# Designing a nanobody against an IS110 family transposase

The target is an IS110 family transposase from Mycobacteriales, possibly just one domain of the protein.

Target sequence: MALRQRVWIGIDVGKASHHVCVVDDRGKPCWAGKIGNDQRSIESVIDRARETAIELRWAIDLTSPLAALLITTLLAASEQVDVPRIFRSRFG

The binder is a 116-residue nanobody (VHH).

Starting sequence: QVQLVESGGGLVQPGGRLRLSCAASGFTSNNYNAQWYRQSPGTERELVAAITSSGKSTDYGDSVKGRFTISRDNAKTTVYLEMNSLKPEDTATYYCSAFYRGDSYWGRGTQVTVSS

Predicted starting complex, target first:
Amino acid sequence: MALRQRVWIGIDVGKASHHVCVVDDRGKPCWAGKIGNDQRSIESVIDRARETAIELRWAIDLTSPLAALLITTLLAASEQVDVPRIFRSRFG
Amino acid sequence: QVQLVESGGGLVQPGGRLRLSCAASGFTSNNYNAQWYRQSPGTERELVAAITSSGKSTDYGDSVKGRFTISRDNAKTTVYLEMNSLKPEDTATYYCSAFYRGDSYWGRGTQVTVSS
Repeated sequence: MALRQRVWIGIDVGKASHHVCVVDDRGKPCWAGKIGNDQRSIESVIDRARETAIELRWAIDLTSPLAALLITTLLAASEQVDVPRIFRSRFG
Repeated sequence: QVQLVESGGGLVQPGGRLRLSCAASGFTSNNYNAQWYRQSPGTERELVAAITSSGKSTDYGDSVKGRFTISRDNAKTTVYLEMNSLKPEDTATYYCSAFYRGDSYWGRGTQVTVSS
């Protein structure tokens, strides 16, 4: 199984669910899907993303009040969240 | 304080074997992907091998594939590189690296010299 050097994981936050899009450094989609806004669903997407690349960059609109569980779950899993301008340049 | 300490380097004859260890400390979890890189003087650092935090996925540089094996023991917080069929071209400083909490961390390296 080949590991990419880096993927960007863009998450469009929602109330009951989030839309996830994973792209490589060239902007090509690796996968996308909808996940529930619950801890188990968020942990599963983290585990899946970790098998795709050496480095993971999470891009989430931090101004959304609906992102609280997503952000706390990412931080508890030892991930770091990036700012929205990176999101625009990678998922545009 | 996050630290990575490599050990196990040395002088070995062509065709020989070595096992490198990378002891990790200061990580609050085993949630880090790990890599071995190498560099000879006057060259760019190159990826030798990578392993995901779960240990389920690995990857290798083309020049070492089939000869080197990366592994990890999360109970000992240690990452390994088994090096078989060593060649003079494998002579380099070998660095352990980890990606953790959005940053890369590096050890100071261990020298591997393959010479008759």

Numbering is sequential along each chain, not by an antibody scheme. The site on the target spans the N-terminal loop around L3, the helix-loop-strand stretch from R50 to R57, and a helix end and loop from A76 to Q80. All structures and outcomes here come from computational prediction of the interface, and none is measured.

Each variant is built on and compared with the working design, the best one so far, which is initially the starting sequence.

## 1. T52I and R101Y

Swapping T52I in CDR2 and R101Y in CDR3 has a strongly negative predicted effect. Binder T52 packs against target L3 and E51 and hydrogen-bonds to E51, while binder R101 lies against target S78 with a backbone-to-backbone hydrogen bond. The variant cannot be placed with confidence. Isoleucine lacks threonine's hydroxyl, which may matter, but either swap could be responsible. Both are dropped.

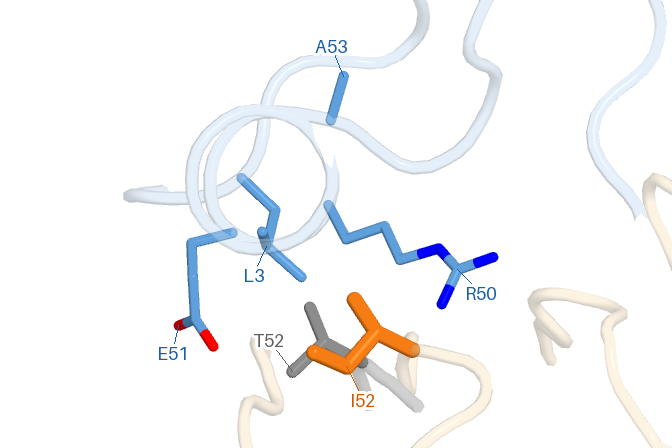
Binder swap T52I near target L3, R50, E51 and A53, with the old side chain gray, the new one orange and target residues blue. These views use one predicted model apiece and draw its polar contacts as dashes; the description keeps to bonds found in a majority of the models.

## 2. Y100V

With Y100V in CDR3, the variant ranks worse. The tyrosine rests against target S78, which valine hardly reaches, and binder S29 also loses its hydrogen bond to S78. A large ring here may help hold the neighboring loops in place. Tyrosine stays.

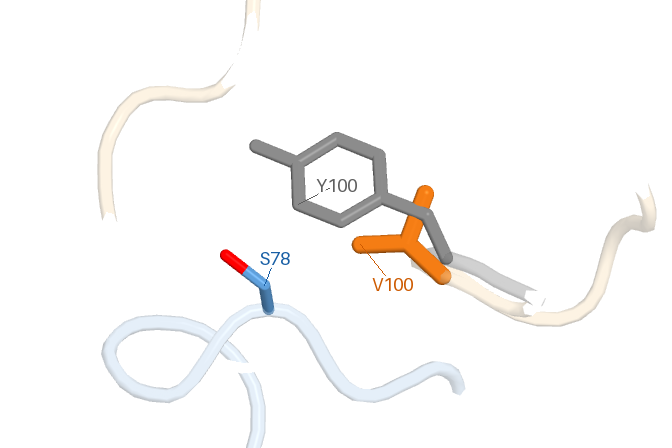
Binder swap Y100V beside target S78.

## 3. Y100R

Computed binding goes down with Y100R. Arginine only grazes target S78, binder S29 and R101 lose their hydrogen bonds to that serine, and binder N31 stops packing on target R50. A long, flexible, charged chain seems a poor substitute for the ring, and the swap is set aside.

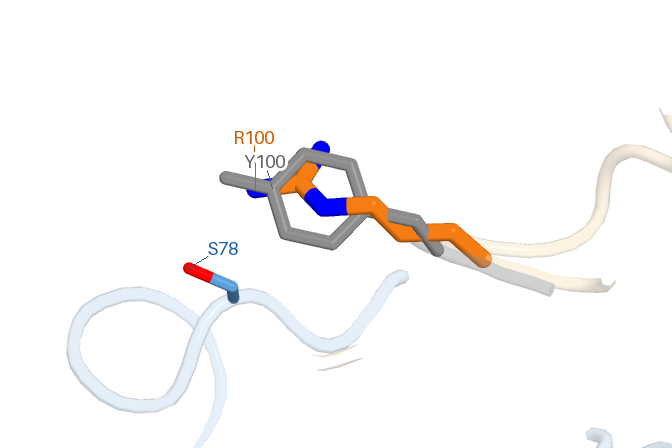
Binder swap Y100R beside target S78.

## 4. T52E

On its own, T52E is predicted to be highly deleterious. No reliable binding arrangement emerges to replace the threonine's contacts with target L3 and E51. Glutamate would put a longer, negatively charged chain beside E51, so the position probably needs a compact hydrogen-bond donor. Threonine is retained.

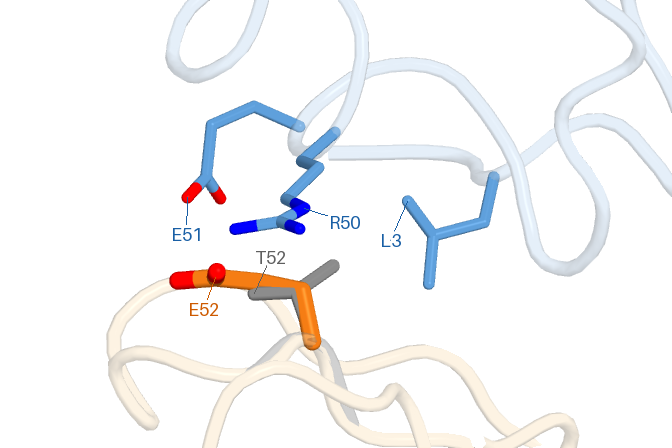
Binder swap T52E, overlaid on the earlier design's pose, with target L3, R50 and E51.

## 5. S29N

The CDR1 swap S29N ranks better. Serine and asparagine both hydrogen-bond to target S78, so the contacts do not explain the gain, although the longer amide may reach its partner more comfortably. N29 enters the working design.

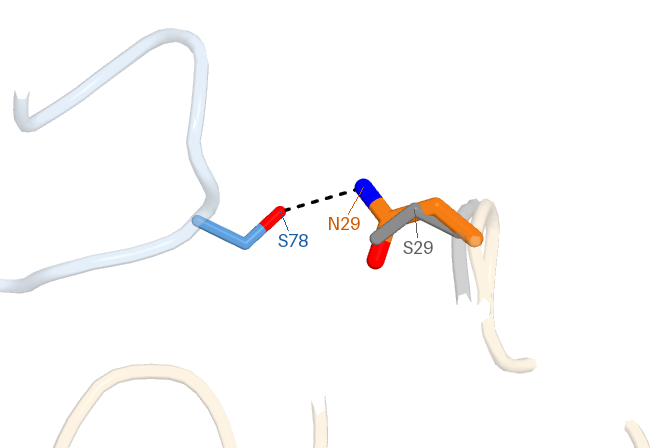
Binder swap S29N beside target S78.

## 6. Y100W

The predicted effect of Y100W is positive. Tryptophan makes less contact with target S78 than tyrosine does, so that packing is apparently dispensable. The other changes center on target R50: binder N31 trades its earlier hydrogen bond and packing there for a hydrogen bond through its backbone, and binder S53 gains a hydrogen bond to R50.

Taken with the valine and arginine results, this suggests that a large aromatic at position 100 helps indirectly, by shaping how the loops sit. W100 is carried forward.

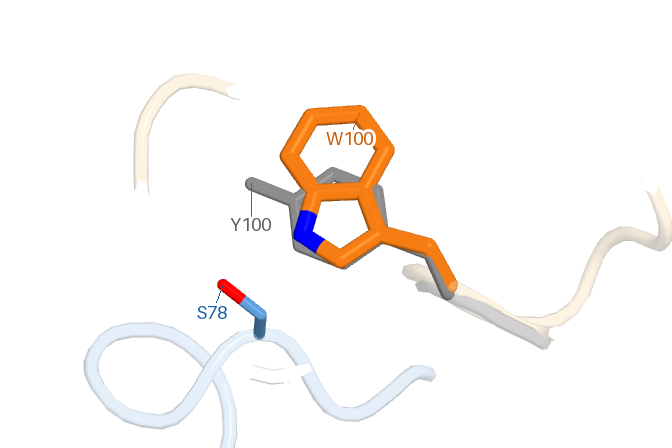
Binder swap Y100W beside target S78.

## 7. S104N

In CDR3, S104N is predicted to be neutral. Serine is at the very edge of contact with target E55, whereas asparagine hydrogen-bonds to it. The new bond may only replace ones that these polar groups would make with water. The working design keeps serine.

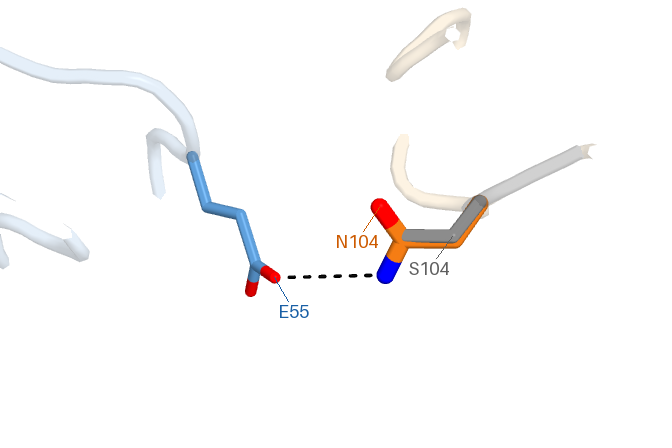
Binder swap S104N beside target E55.

## 8. R101K and G102L

The variant carrying R101K and G102L in CDR3 is expected to be a weaker binder. Lysine still packs on target S78 and adds Q80, but the backbone hydrogen bond to S78 disappears. Leucine packs against target R57 and Q80 without glycine's backbone hydrogen bond to R57. The added packing seems not to repay the lost backbone bonding, though the swaps cannot be judged separately. Neither is kept.

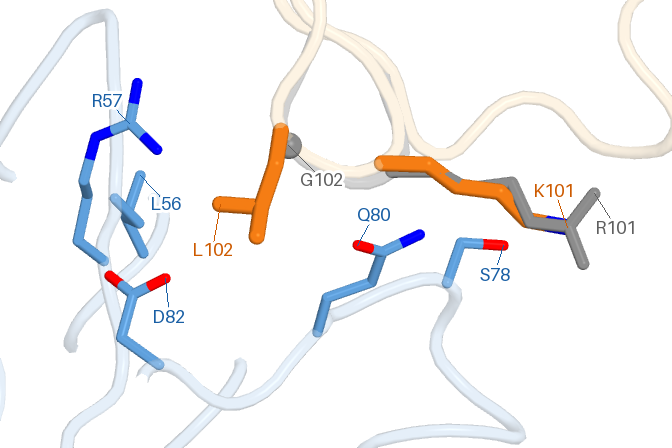
Binder swaps R101K and G102L with target L56, R57, S78, Q80 and D82.

## 9. N33H and S104F

Computed binding goes up when N33H in CDR1 is combined with S104F in CDR3. Binder N33 hydrogen-bonds to target R50 and to the backbone of A53 and I54. Histidine instead bonds to the backbone of R50 and A53 and packs against R50 and I54. Phenylalanine turns a marginal contact with target E55 into packing on both I54 and E55, and binder S57 now packs on target L3.

Both rings cover the hydrophobic I54, a plausible source of the gain, but neither swap can be credited alone. The working design takes both.

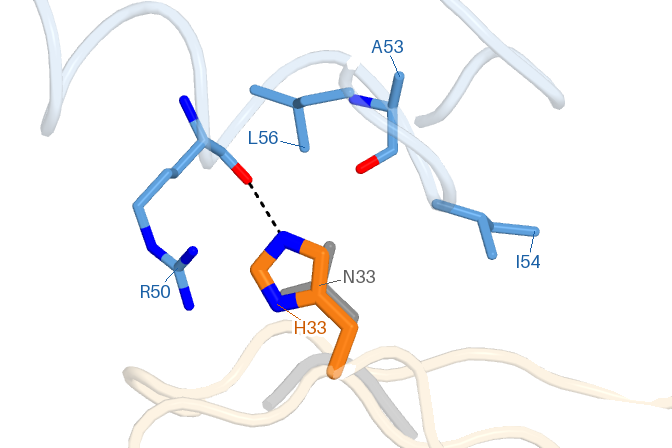
Binder swap N33H with target R50, A53, I54 and L56.

## 10. N31K

N31K in CDR1 leaves computed binding about the same. Like asparagine, lysine packs on target S78 and hydrogen-bonds to target R50 through its backbone. A main-chain bond needs no particular side chain, which may explain the tolerance. N31 remains.

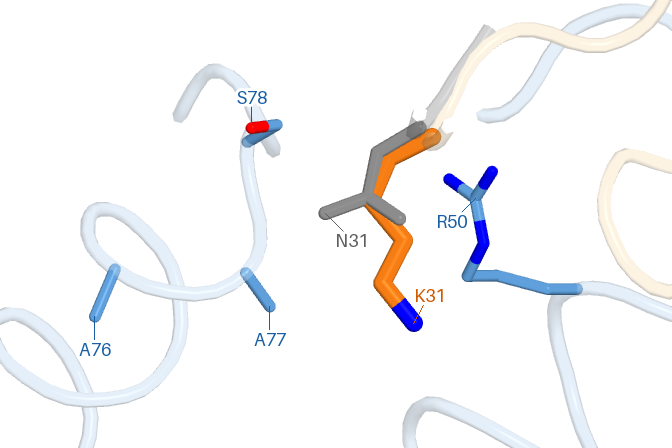
Binder swap N31K with target R50, A76, A77 and S78.

## 11. G102R

G102R ranks worse. Arginine keeps the backbone hydrogen bond to target R57 and adds a hydrogen bond and packing with target Q80, but it brings a positive charge close to R57. Binder N31 gains a bond to the target A77 backbone, while binder R101 picks up packing on Q80 and loses its backbone bond to S78.

Repulsion may contribute. Since the leucine-containing variant loses the same S78 bond, bulk at position 102 may also disturb the loop. Glycine stays.

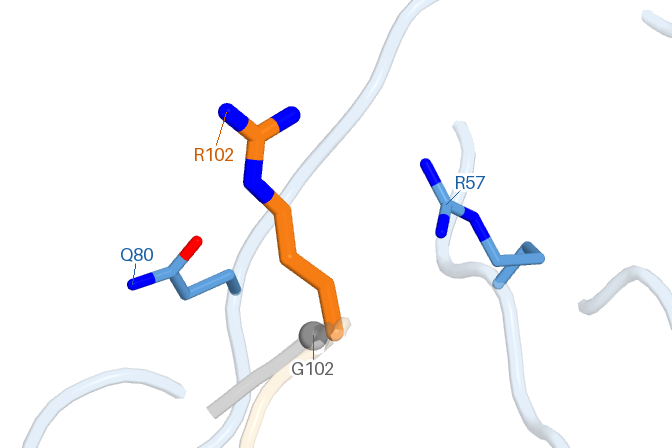
Binder swap G102R with target R57 and Q80.

## 12. T52G and F99R

Together, T52G in CDR2 and F99R in CDR3 rank far worse, and the predicted complex is too uncertain to read. Glycine removes the side chain that engages target L3 and E51. Arginine replaces a ring packed on target E55 and L56 with a positive charge near target R57. Either could be damaging, and both are discarded.

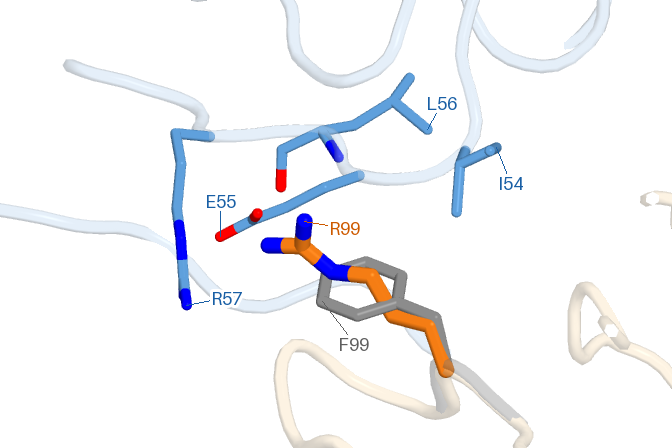
Binder swap F99R, overlaid on the earlier design's pose, with target I54, E55, L56 and R57.

## 13. S54N

Computed binding drops sharply with S54N in CDR2. Binder S54 hydrogen-bonds to target E51, as do binder T52 and S57, and the variant has no dependable pose. Asparagine can also donate hydrogen bonds, so its size or geometry is the likelier problem in this cluster of small hydroxyl side chains. Serine is retained.

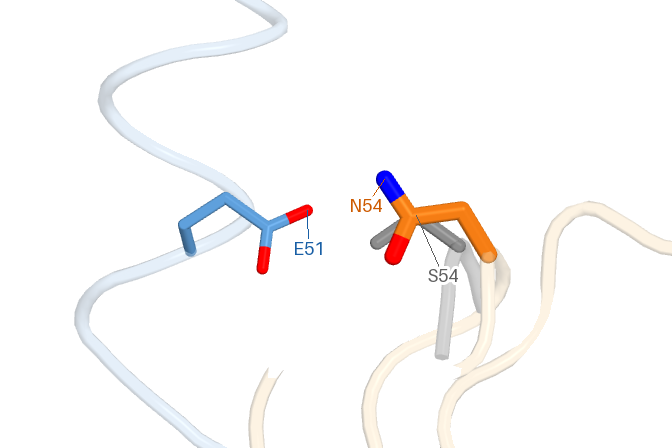
Binder swap S54N, overlaid on the earlier design's pose, with target E51.

## 14. N29D

The CDR1 swap N29D has essentially no predicted effect. Aspartate preserves the hydrogen bond to target S78. Elsewhere, binder N31 gains packing on target A77 and binder D59 loses its bond to the target A2 backbone. Position 29 seems to accept an amide or a carboxylate of similar reach. The working design keeps N29.

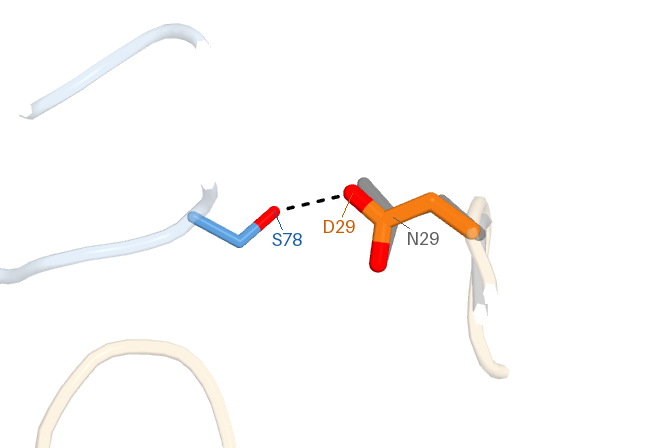
Binder swap N29D beside target S78.

## 15. A50R and G102H

With A50R in CDR2 and G102H in CDR3, the variant is expected to be a much weaker binder. Binder A50 packs only on target I54. Arginine there also packs on target L3 and Q5, hydrogen-bonding to Q5 and the L3 backbone. Histidine gives up glycine's bond to target R57 for bonds to the S78 and Q80 backbone and packing on E79 and Q80.

Binder F99 gains contact with target I54, but binder L47 loses it, and the bonds from binder N29 to target S78 and binder D59 to target A2 break. The larger residues appear to make new contacts by shifting the existing fit, though their separate effects are unknown. Neither goes forward.

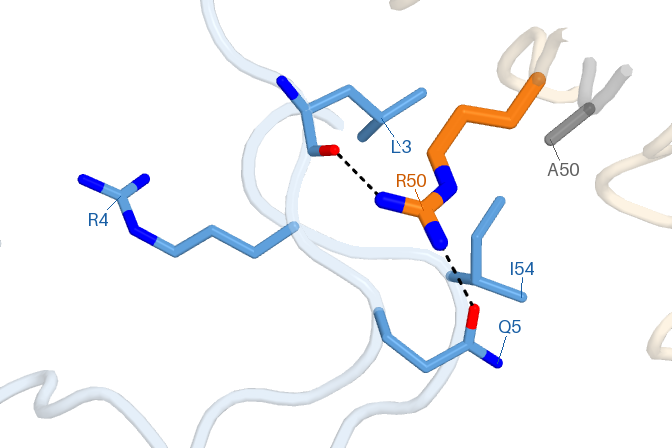
Binder swap A50R with target L3, R4, Q5 and I54.

## 16. W100Y and F104T

The CDR3 pair W100Y and F104T is predicted to be deleterious. Tyrosine restores packing on target S78, but threonine leaves target I54 and scarcely meets E55. Binder N31 gains a bond to the target A77 backbone, and binder D59 loses its bond to A2. Tyrosine has already ranked below tryptophan, so the cost of losing F104 cannot be separated out. The working design is unchanged.

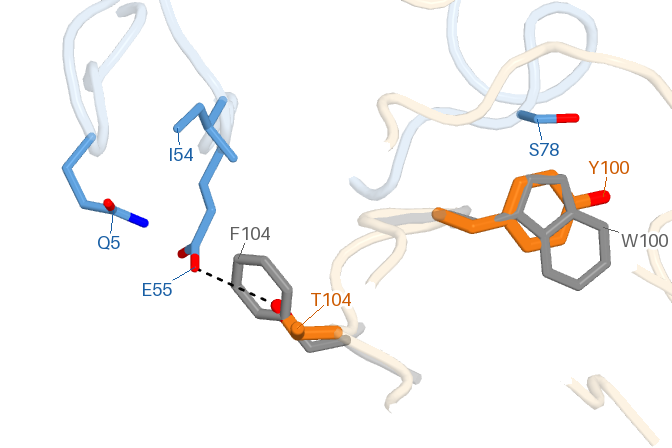
Binder swaps W100Y and F104T with target Q5, I54, E55 and S78.

## The best design and what the target favors

The best design is variant 9, carrying S29N, N33H, Y100W and S104F. It ranks far better than the start, and its interface is predicted with confidence.

Final sequence: QVQLVESGGGLVQPGGRLRLSCAASGFTNNNYHAQWYRQSPGTERELVAAITSSGKSTDYGDSVKGRFTISRDNAKTTVYLEMNSLKPEDTATYYCSAFWRGDFYWGRGTQVTVSS

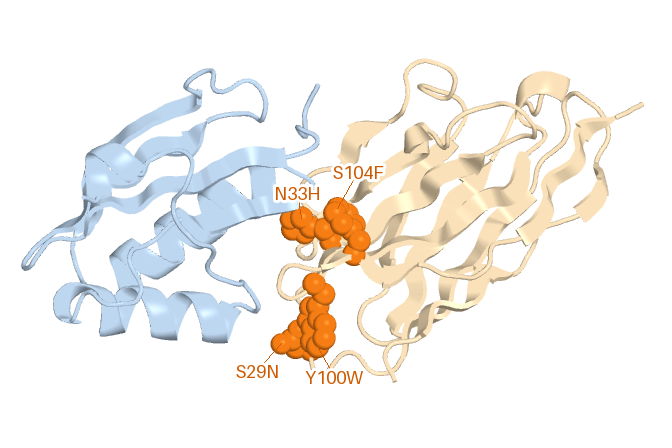
The final complex, with the target pale blue, the binder pale orange and side chains that differ from the start as orange spheres.

The predictions favor small hydroxyl side chains around target E51, supplied by binder T52, S54 and S57. Lone swaps at 52 and 54 each cost the design a reliable pose. Nearby, binder D59 holds the backbone of target A2 and L3, and binder S53 bonds to target R50.

Target I54 is the main packing point, surrounded by binder H33, Q35, L47, A50 and F104, with F99 against the adjoining E55 and L56. Rings at 33 and 104 are favored as a pair. The models also prefer a large aromatic at binder position 100, with tryptophan the best tried, and asparagine or aspartate at 29 to reach target S78. Position 31 tolerates lysine.

The predictions argue for preserving the backbone bonds from binder R101 to target S78 and binder G102 to target R57. They disfavor bulk at 102, positive charge beside target R57 and negative charge beside target E51. Extra contacts bring no predicted benefit in these variants when they displace those backbone bonds.